The target was the competence protein ComK from Bacillus, possibly a single domain of it: MHDEDSIHAISNSLMMLLPYKDPLYRTQIHTTQGILYSPKTPLELIKELIISHNFSTYEGRRKAISQKWDLQQNAPIPIDHRRFICAIPTKSPNAWECIWVFYKAIKKIKKGPNKQAILYFCNGDIETLPISYYKMKQQWRKAGNILAQMIMEDFHNGFLY

The starting binder was a nanobody, numbered sequentially along its chain: QVQLQESGGGLVQPGGSLRLSCIASGRTSSIIVLGWFRQVPGKERTFVSGIVTIGDTTYYVNSVKGRFTISRDRAKNTVYLQMNSLKPEDTAVYYCAAKLRDSRQNYWGQGTQVTVSS

Computed backbone of the complex, before any changes:
Amino acid sequence: MHDEDSIHAISNSLMMLLPYKDPLYRTQIHTTQGILYSPKTPLELIKELIISHNFSTYEGRRKAISQKWDLQQNAPIPIDHRRFICAIPTKSPNAWECIWVFYKAIKKIKKGPNKQAILYFCNGDIETLPISYYKMKQQWRKAGNILAQMIMEDFHNGFLY
Amino acid sequence: QVQLQESGGGLVQPGGSLRLSCIASGRTSSIIVLGWFRQVPGKERTFVSGIVTIGDTTYYVNSVKGRFTISRDRAKNTVYLQMNSLKPEDTAVYYCAAKLRDSRQNYWGQGTQVTVSS
């Protein structure tokens, strides 16, 4: 009933996809404009973004990214590199608890009292996540590097004229 | 919707230095990468260096690594190319370029001549 077909249309405002325990809804979607709910899981929503933005499958894209950047599990997944849209998993994408965070929505990351990550979003929202500060910061840096390299490849090789 | 103006080119002896500047105006908030290309007469423009606005990550072609440094001043919307240990092979017209998030094409400046001659 929620407009899942429009996650592509709100991709520029996405901040987090949070697993949601509810009889009807599987994801709490955090956007710069507010919270939405979906009956689809966070990973299903990521798969839809990849199809709509890249015309490809999640598994194919994940494998290519892992190989190109020599990353193990939990690689950040670029969705639209020109708009800095990159989805960052907090743990294994197959884990029920996996939260997806969007690269460009993060302003800064601070260390919490139990060494957990406190994310300050560009819209002013603050969220403490069940992931260590160091792991979240590492994931954020990896996403930035992937995006920068994709942008530079377009700049260097592509449509120079 | 972006205008780029280069300056700082000139004639210099081998081993010398020059600093190129490029001032961006217009829709500068949409720029995702700024950089420099160069062109020798009769050849295609080739990449020299770029700086991506995400995290100010810098890139260089191998032939200039260790000799050239790209940087920017966000307040002045200016990108710089510090060129040290110049060689005759660096002689070219240097073009500032910008890519905007909404365009497939780069925006280009007019170019500035750099000549390295003994």

All structures and shifts in binding described here were computational predictions, and none was checked by experiment.

The first candidate carried V33->F + A97->T + Q105->V. In the binder, V33 (CDR1) had rested against target I151 and F155, A97 (CDR3) against target F155, and Q105 (CDR3) had grazed target F159. The prediction was a large loss in affinity. The complex could not be modelled reliably, and the starting design remained the parent. Larger side chains at 33 and 97 may have crowded target F155.

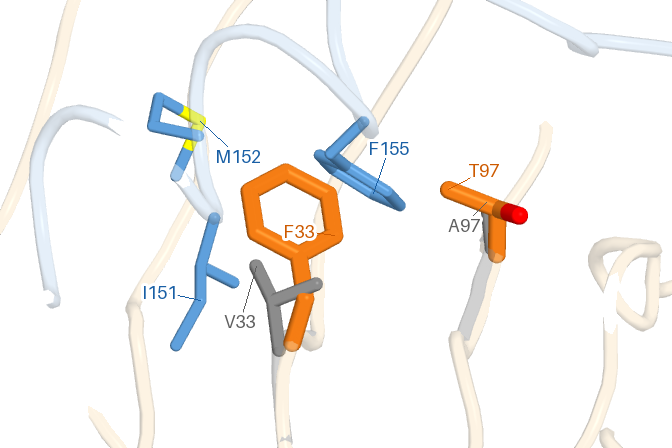
V33->F and A97->T near target I151, M152 and F155, overlaid on the parent's pose, with old side chains gray, new ones orange and target residues blue. Only one of the repeated predictions is pictured each time, with dashes for its possible hydrogen bonds; the text counts only contacts that most of the models share.

The next candidate was I32->L + L34->G + S103->R + Q105->R. Binder I32 (CDR1) had contacted target R82, F84 and I151. L34 (CDR1), S103 (CDR3) and Q105 had only brushed target F155, R82 and F159, respectively. Tighter binding was computed, and this became the parent. L32 lacked the contact with target I151, the other new residues stayed marginal, and binder Y59 lost its hydrogen bond to the target Q149 backbone. The contacts did not explain the gain.

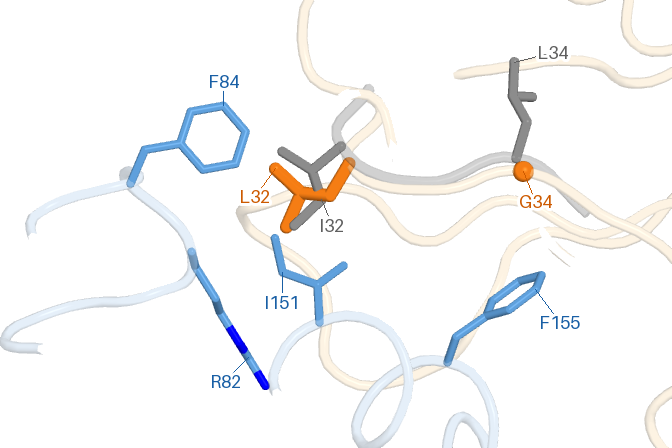
I32->L and L34->G with target R82, F84, I151 and F155.

In L32->I + Y59->R + R104->K, binder L32 had lain against target R82 and F84, Y59 (CDR2) against target Q149 and M152, and R104 (CDR3) near target G158 and Y161. Once these changes were made, the predicted interaction was strengthened, and all were carried forward. I32 recovered target I151, while K104 grazed target R82. R59 kept target M152, adding a hydrogen bond to Q149 and a salt bridge with E153. Arginine's long stem and charged tip plausibly suited this partly nonpolar, partly acidic patch, though that change was not isolated.

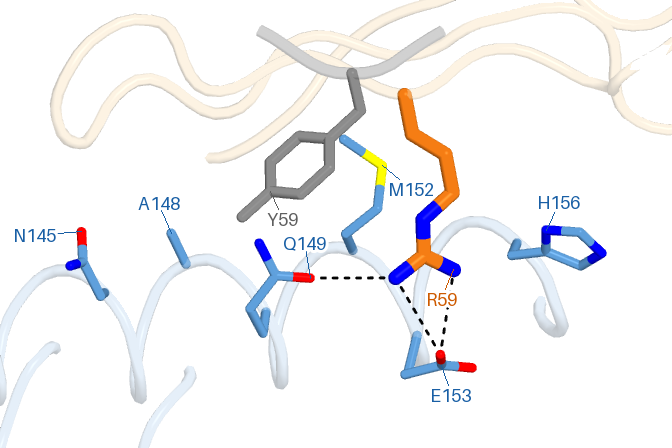
Y59->R with target N145, A148, Q149, M152, E153 and H156.

I32->V + G34->I replaced the isoleucine spanning target R82, F84 and I151 and the glycine skirting target F155. With these changes, the modelled interaction was severely undermined, so the parent stood. V32 reached only target F84, I34 found no stable partner, and binder I54 (CDR2) lost target L147 and A148. Valine may have been too short to span the patch.

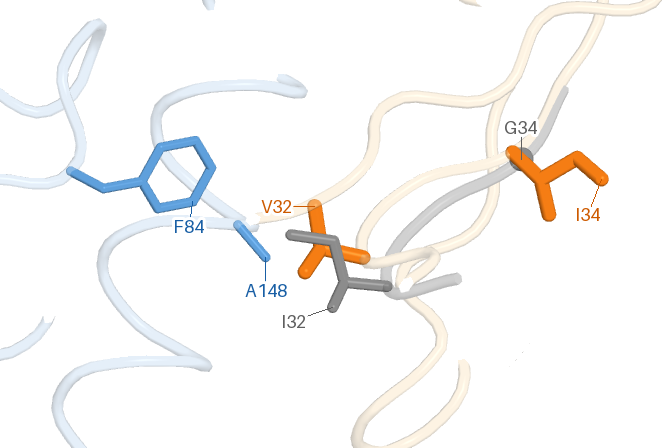
I32->V and G34->I with target F84 and A148, the parent overlaid on the new pose.

I32->V + G34->A + G50->V + L100->Y altered the same two CDR1 residues, along with G50 (CDR2), at the edge of target M152 and F155, and L100 (CDR3), at the edge of target R82. The target was expected to find this candidate a far looser partner, and it was dropped. No dependable binding arrangement emerged. Filling the space left by two glycines may have distorted the binding face.

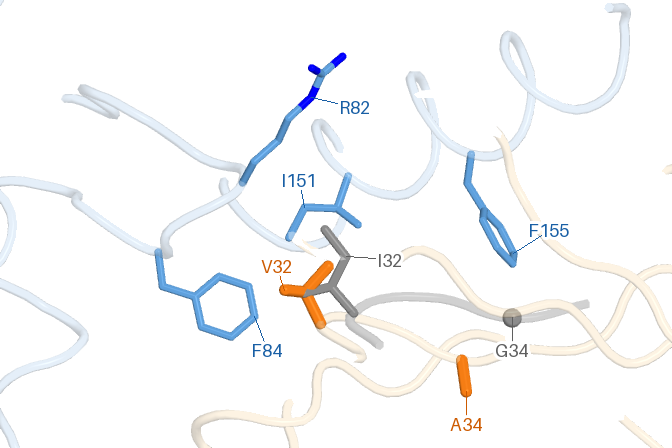
I32->V and G34->A with target R82, F84, I151 and F155.

V33->A + K99->S exchanged a valine touching target I151 and F155 and a CDR3 lysine lying along target D154 and F155. The forecast was a gain in affinity, making this the parent. A33 retained target F155. S99 and the backbone of binder L100 both hydrogen-bonded to target R82, and binder K104 settled against target R82 and D154. Smaller side chains, and one less positive charge near that arginine, probably let CDR3 approach more closely.

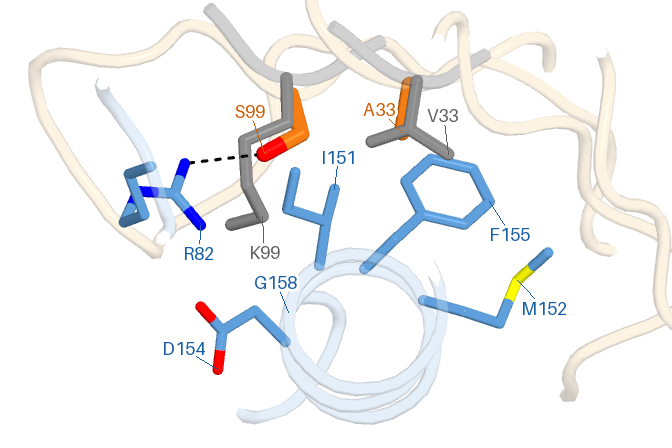
K99->S and V33->A with target R82, I151, M152, D154, F155 and G158.

A33->V + G34->L + R59->Y + R101->E combined three reversions with a CDR3 charge reversal. Binder A33 and G34 had bordered target F155, and R101 had grazed target R82 and R83. R59 had engaged target M152, E153 and, by now, H156. Weaker binding was computed, and the parent was kept. V33 regained target I151, and E101 met target R83 and hydrogen-bonded through its backbone to R82. Y59, however, merely lay against target A148 and M152, and binder I54 lost target G144, L147 and A148. Losing the salt bridge and this packing probably outweighed the additions.

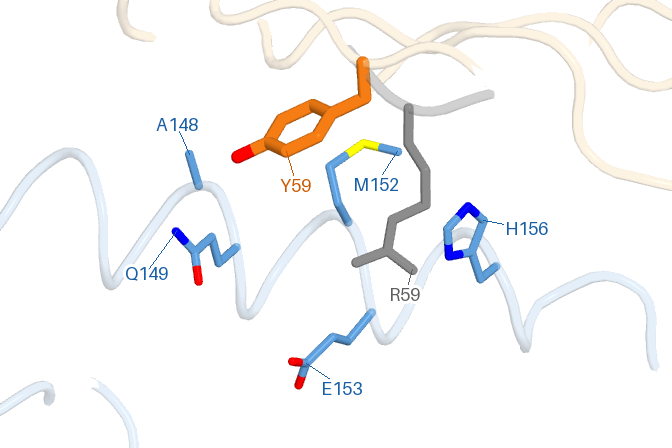
R59->Y with target A148, Q149, M152, E153 and H156.

In G34->A + T53->Y + R105->W, binder G34 and T53 (CDR2) had made glancing contact with target F155 and F84, respectively, while R105 had leaned on target Y161. Once the changes were made, the predicted interaction was greatly weakened, and they were discarded. The candidate could not be placed with confidence. Two new aromatic rings may have been hard to accommodate, but the glycine replacement could equally have been responsible.

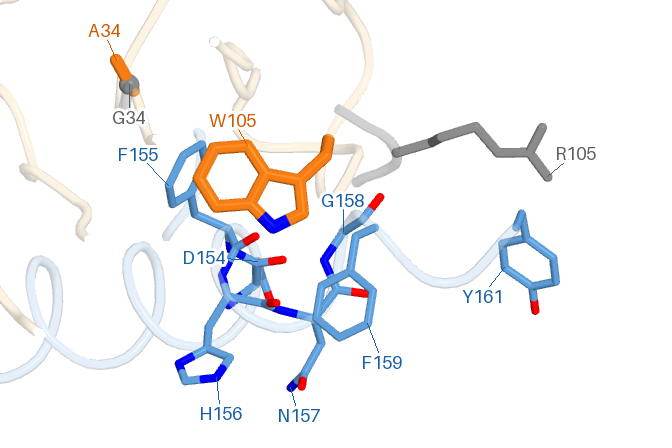
R105->W and G34->A overlaid on the parent's pose, with target D154 through F159 and Y161.

I32->M + G35->P + K104->E involved the isoleucine on target R82, F84 and I151, a CDR1 glycine just reaching target F155, and the lysine on target R82 and D154. These changes sharply undermined the modelled interaction and were not retained. The binder shifted: M32 contacted target F84, Y103, G144 and A148, P35 met target F155, and E104 formed a salt bridge with target R83. Meanwhile, binder A33, V52 and I54 lost target F155, I151 and F84, respectively. The new contacts apparently did not repay the disrupted hydrophobic core.

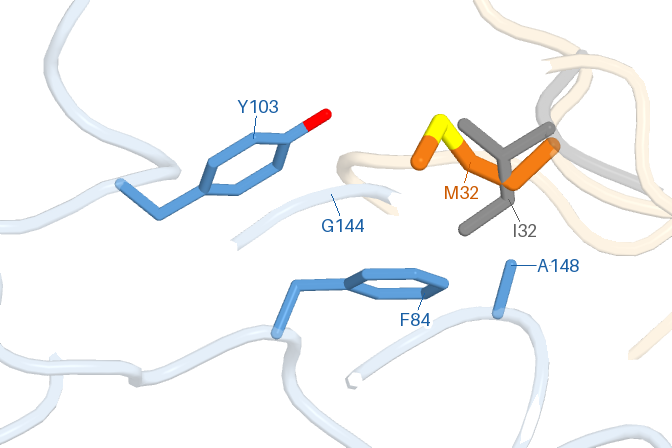
I32->M with target F84, Y103, G144 and A148, the parent overlaid on the new pose.

A33->R + I51->R put arginines where binder A33 had touched target F155 and I51 (CDR2) had skimmed target M152. The candidate was predicted to be a much looser partner, leaving the parent in place. No trustworthy complex was obtained. Long, charged side chains probably fitted poorly at this nonpolar surface, and position 51 normally helps fill a nanobody's own core.

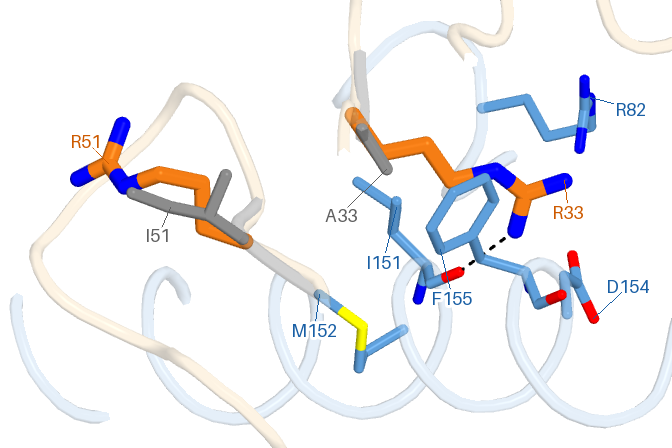
A33->R and I51->R with target R82, I151, M152, D154 and F155.

In G34->N + G50->N + R103->W, both binder glycines had bordered target F155, G50 also neighboured target M152, and the R103 backbone had hydrogen-bonded to target R82. The prediction was a steep fall in affinity, and the parent was unchanged. The binding geometry was too uncertain to assign contacts. Lack of room at the glycine sites was again a possible cause.

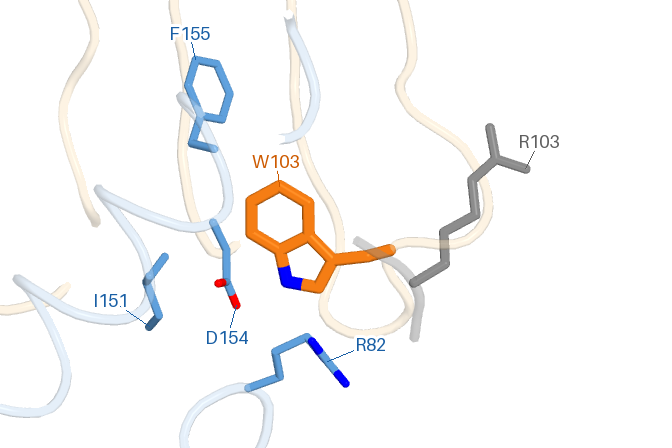
R103->W with target R82, I151, D154 and F155.

G50->S + R59->T + S99->N + K104->R altered the glycine beside target M152 and F155, the arginine on target M152, E153 and H156, the serine bonded to target R82, and the lysine on target R82 and D154. The computed binding was weaker, and the candidate was set aside. S50 touched target F155, N99 preserved the hydrogen bond, and binder D102 gained a salt bridge with target R83. However, T59 held only target M152, and R104 made just fringe contacts. Threonine probably lacked the reach and charge to engage target E153.

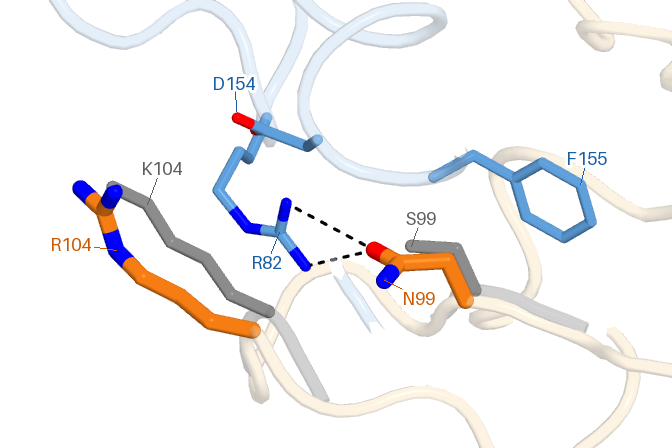
K104->R and S99->N with target R82, D154 and F155.

In I32->V + A33->Y + R59->D + S99->T, binder I32 had covered target R82, F84 and I151, and A33 had met target F155. R59 had engaged target M152, E153 and H156, and S99 had bonded to target R82. After these changes, the predicted interaction was far weaker, so none was kept. Y33 spread over target I151, M152 and F155, but V32 retained only target F84, T99 lacked the hydrogen bond, and binder I54 lost target G144, L147 and A148. D59 kept target M152 and H156 without the salt bridge. Tyrosine may have wedged the surfaces apart, and aspartate may have repelled target E153.

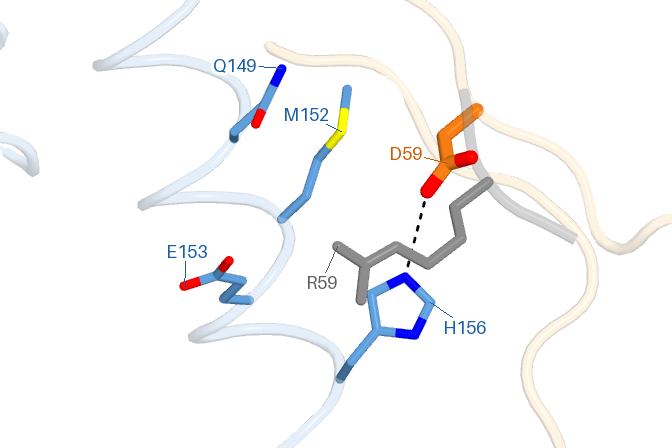
R59->D with target Q149, M152, E153 and H156.

A97->L + N106->L replaced two CDR3 residues contacting target F155. Binder N106 had also touched target G158 and hydrogen-bonded to the backbone of both residues. With this pair, the modelled interaction was heavily undermined, and the parent stayed. No credible bound structure resulted. Leucine could not supply asparagine's side-chain hydrogen bond and was probably too bulky at 97.

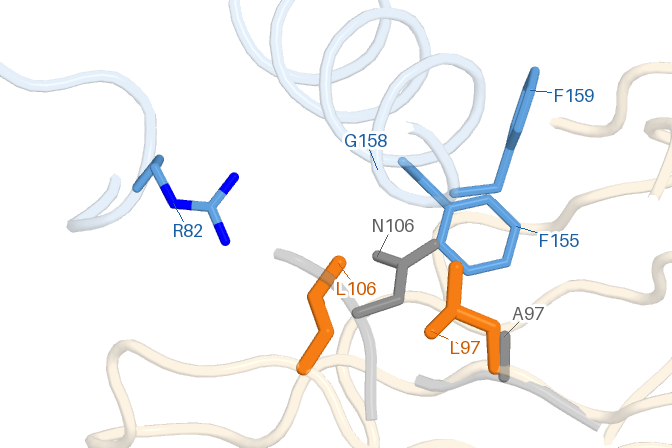
N106->L and A97->L overlaid on the parent's pose, with target R82, F155, G158 and F159.

In G50->F + R101->D, binder G50 had only skirted target M152 and F155, and R101 target R82 and R83. The target was expected to find this a far looser partner, and it was not adopted. F50 pressed against target M152 and F155, and the D101 backbone bonded to target R83. Yet binder A33, V52 and I54 lost target F155, M152 and G144, respectively, suggesting that the ring displaced existing packing.

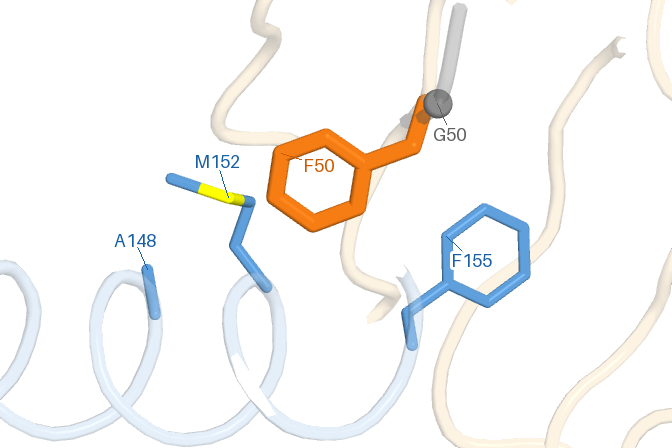
G50->F with target A148, M152 and F155.

The best design arose from V33->A + K99->S and was predicted to bind far more tightly than the start, with a confidently modelled interface. Overall it carried V33->A + L34->G + Y59->R + K99->S + S103->R + R104->K + Q105->R: QVQLQESGGGLVQPGGSLRLSCIASGRTSSIIAGGWFRQVPGKERTFVSGIVTIGDTTRYVNSVKGRFTISRDRAKNTVYLQMNSLKPEDTAVYYCAASLRDRKRNYWGQGTQVTVSS

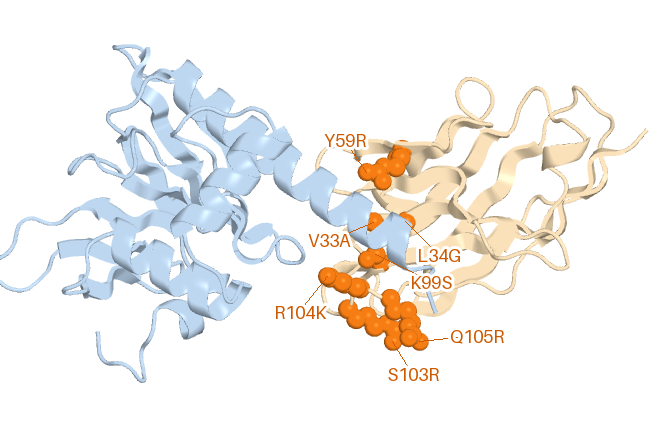
The whole final complex, with the target pale blue, the binder pale orange and side chains differing from the start as orange spheres.

The predictions favored close nonpolar packing along the target helix bearing A148, I151, M152 and F155. Binder I32, V52 and I54 covered this surface, with I32 and I54 extending to target F84. Target F155 was enclosed by the binder's aromatic F37 and F47 and small A33 and A97, with glycines at 34, 35 and 50 leaving room. Around this core, the models favored a long cation at binder 59 for target E153, a small polar residue at 99 for target R82, lysine at 104 beside target D154, and asparagine at 106 for the target backbone.

The predictions disfavored bulky residues at binder 33, enlarging A97 or those glycines, shortening I32, and giving up R59. Added contacts did not compensate when I54 lost part of its packing. Because every candidate combined several changes, these preferences remained inferences about individual positions.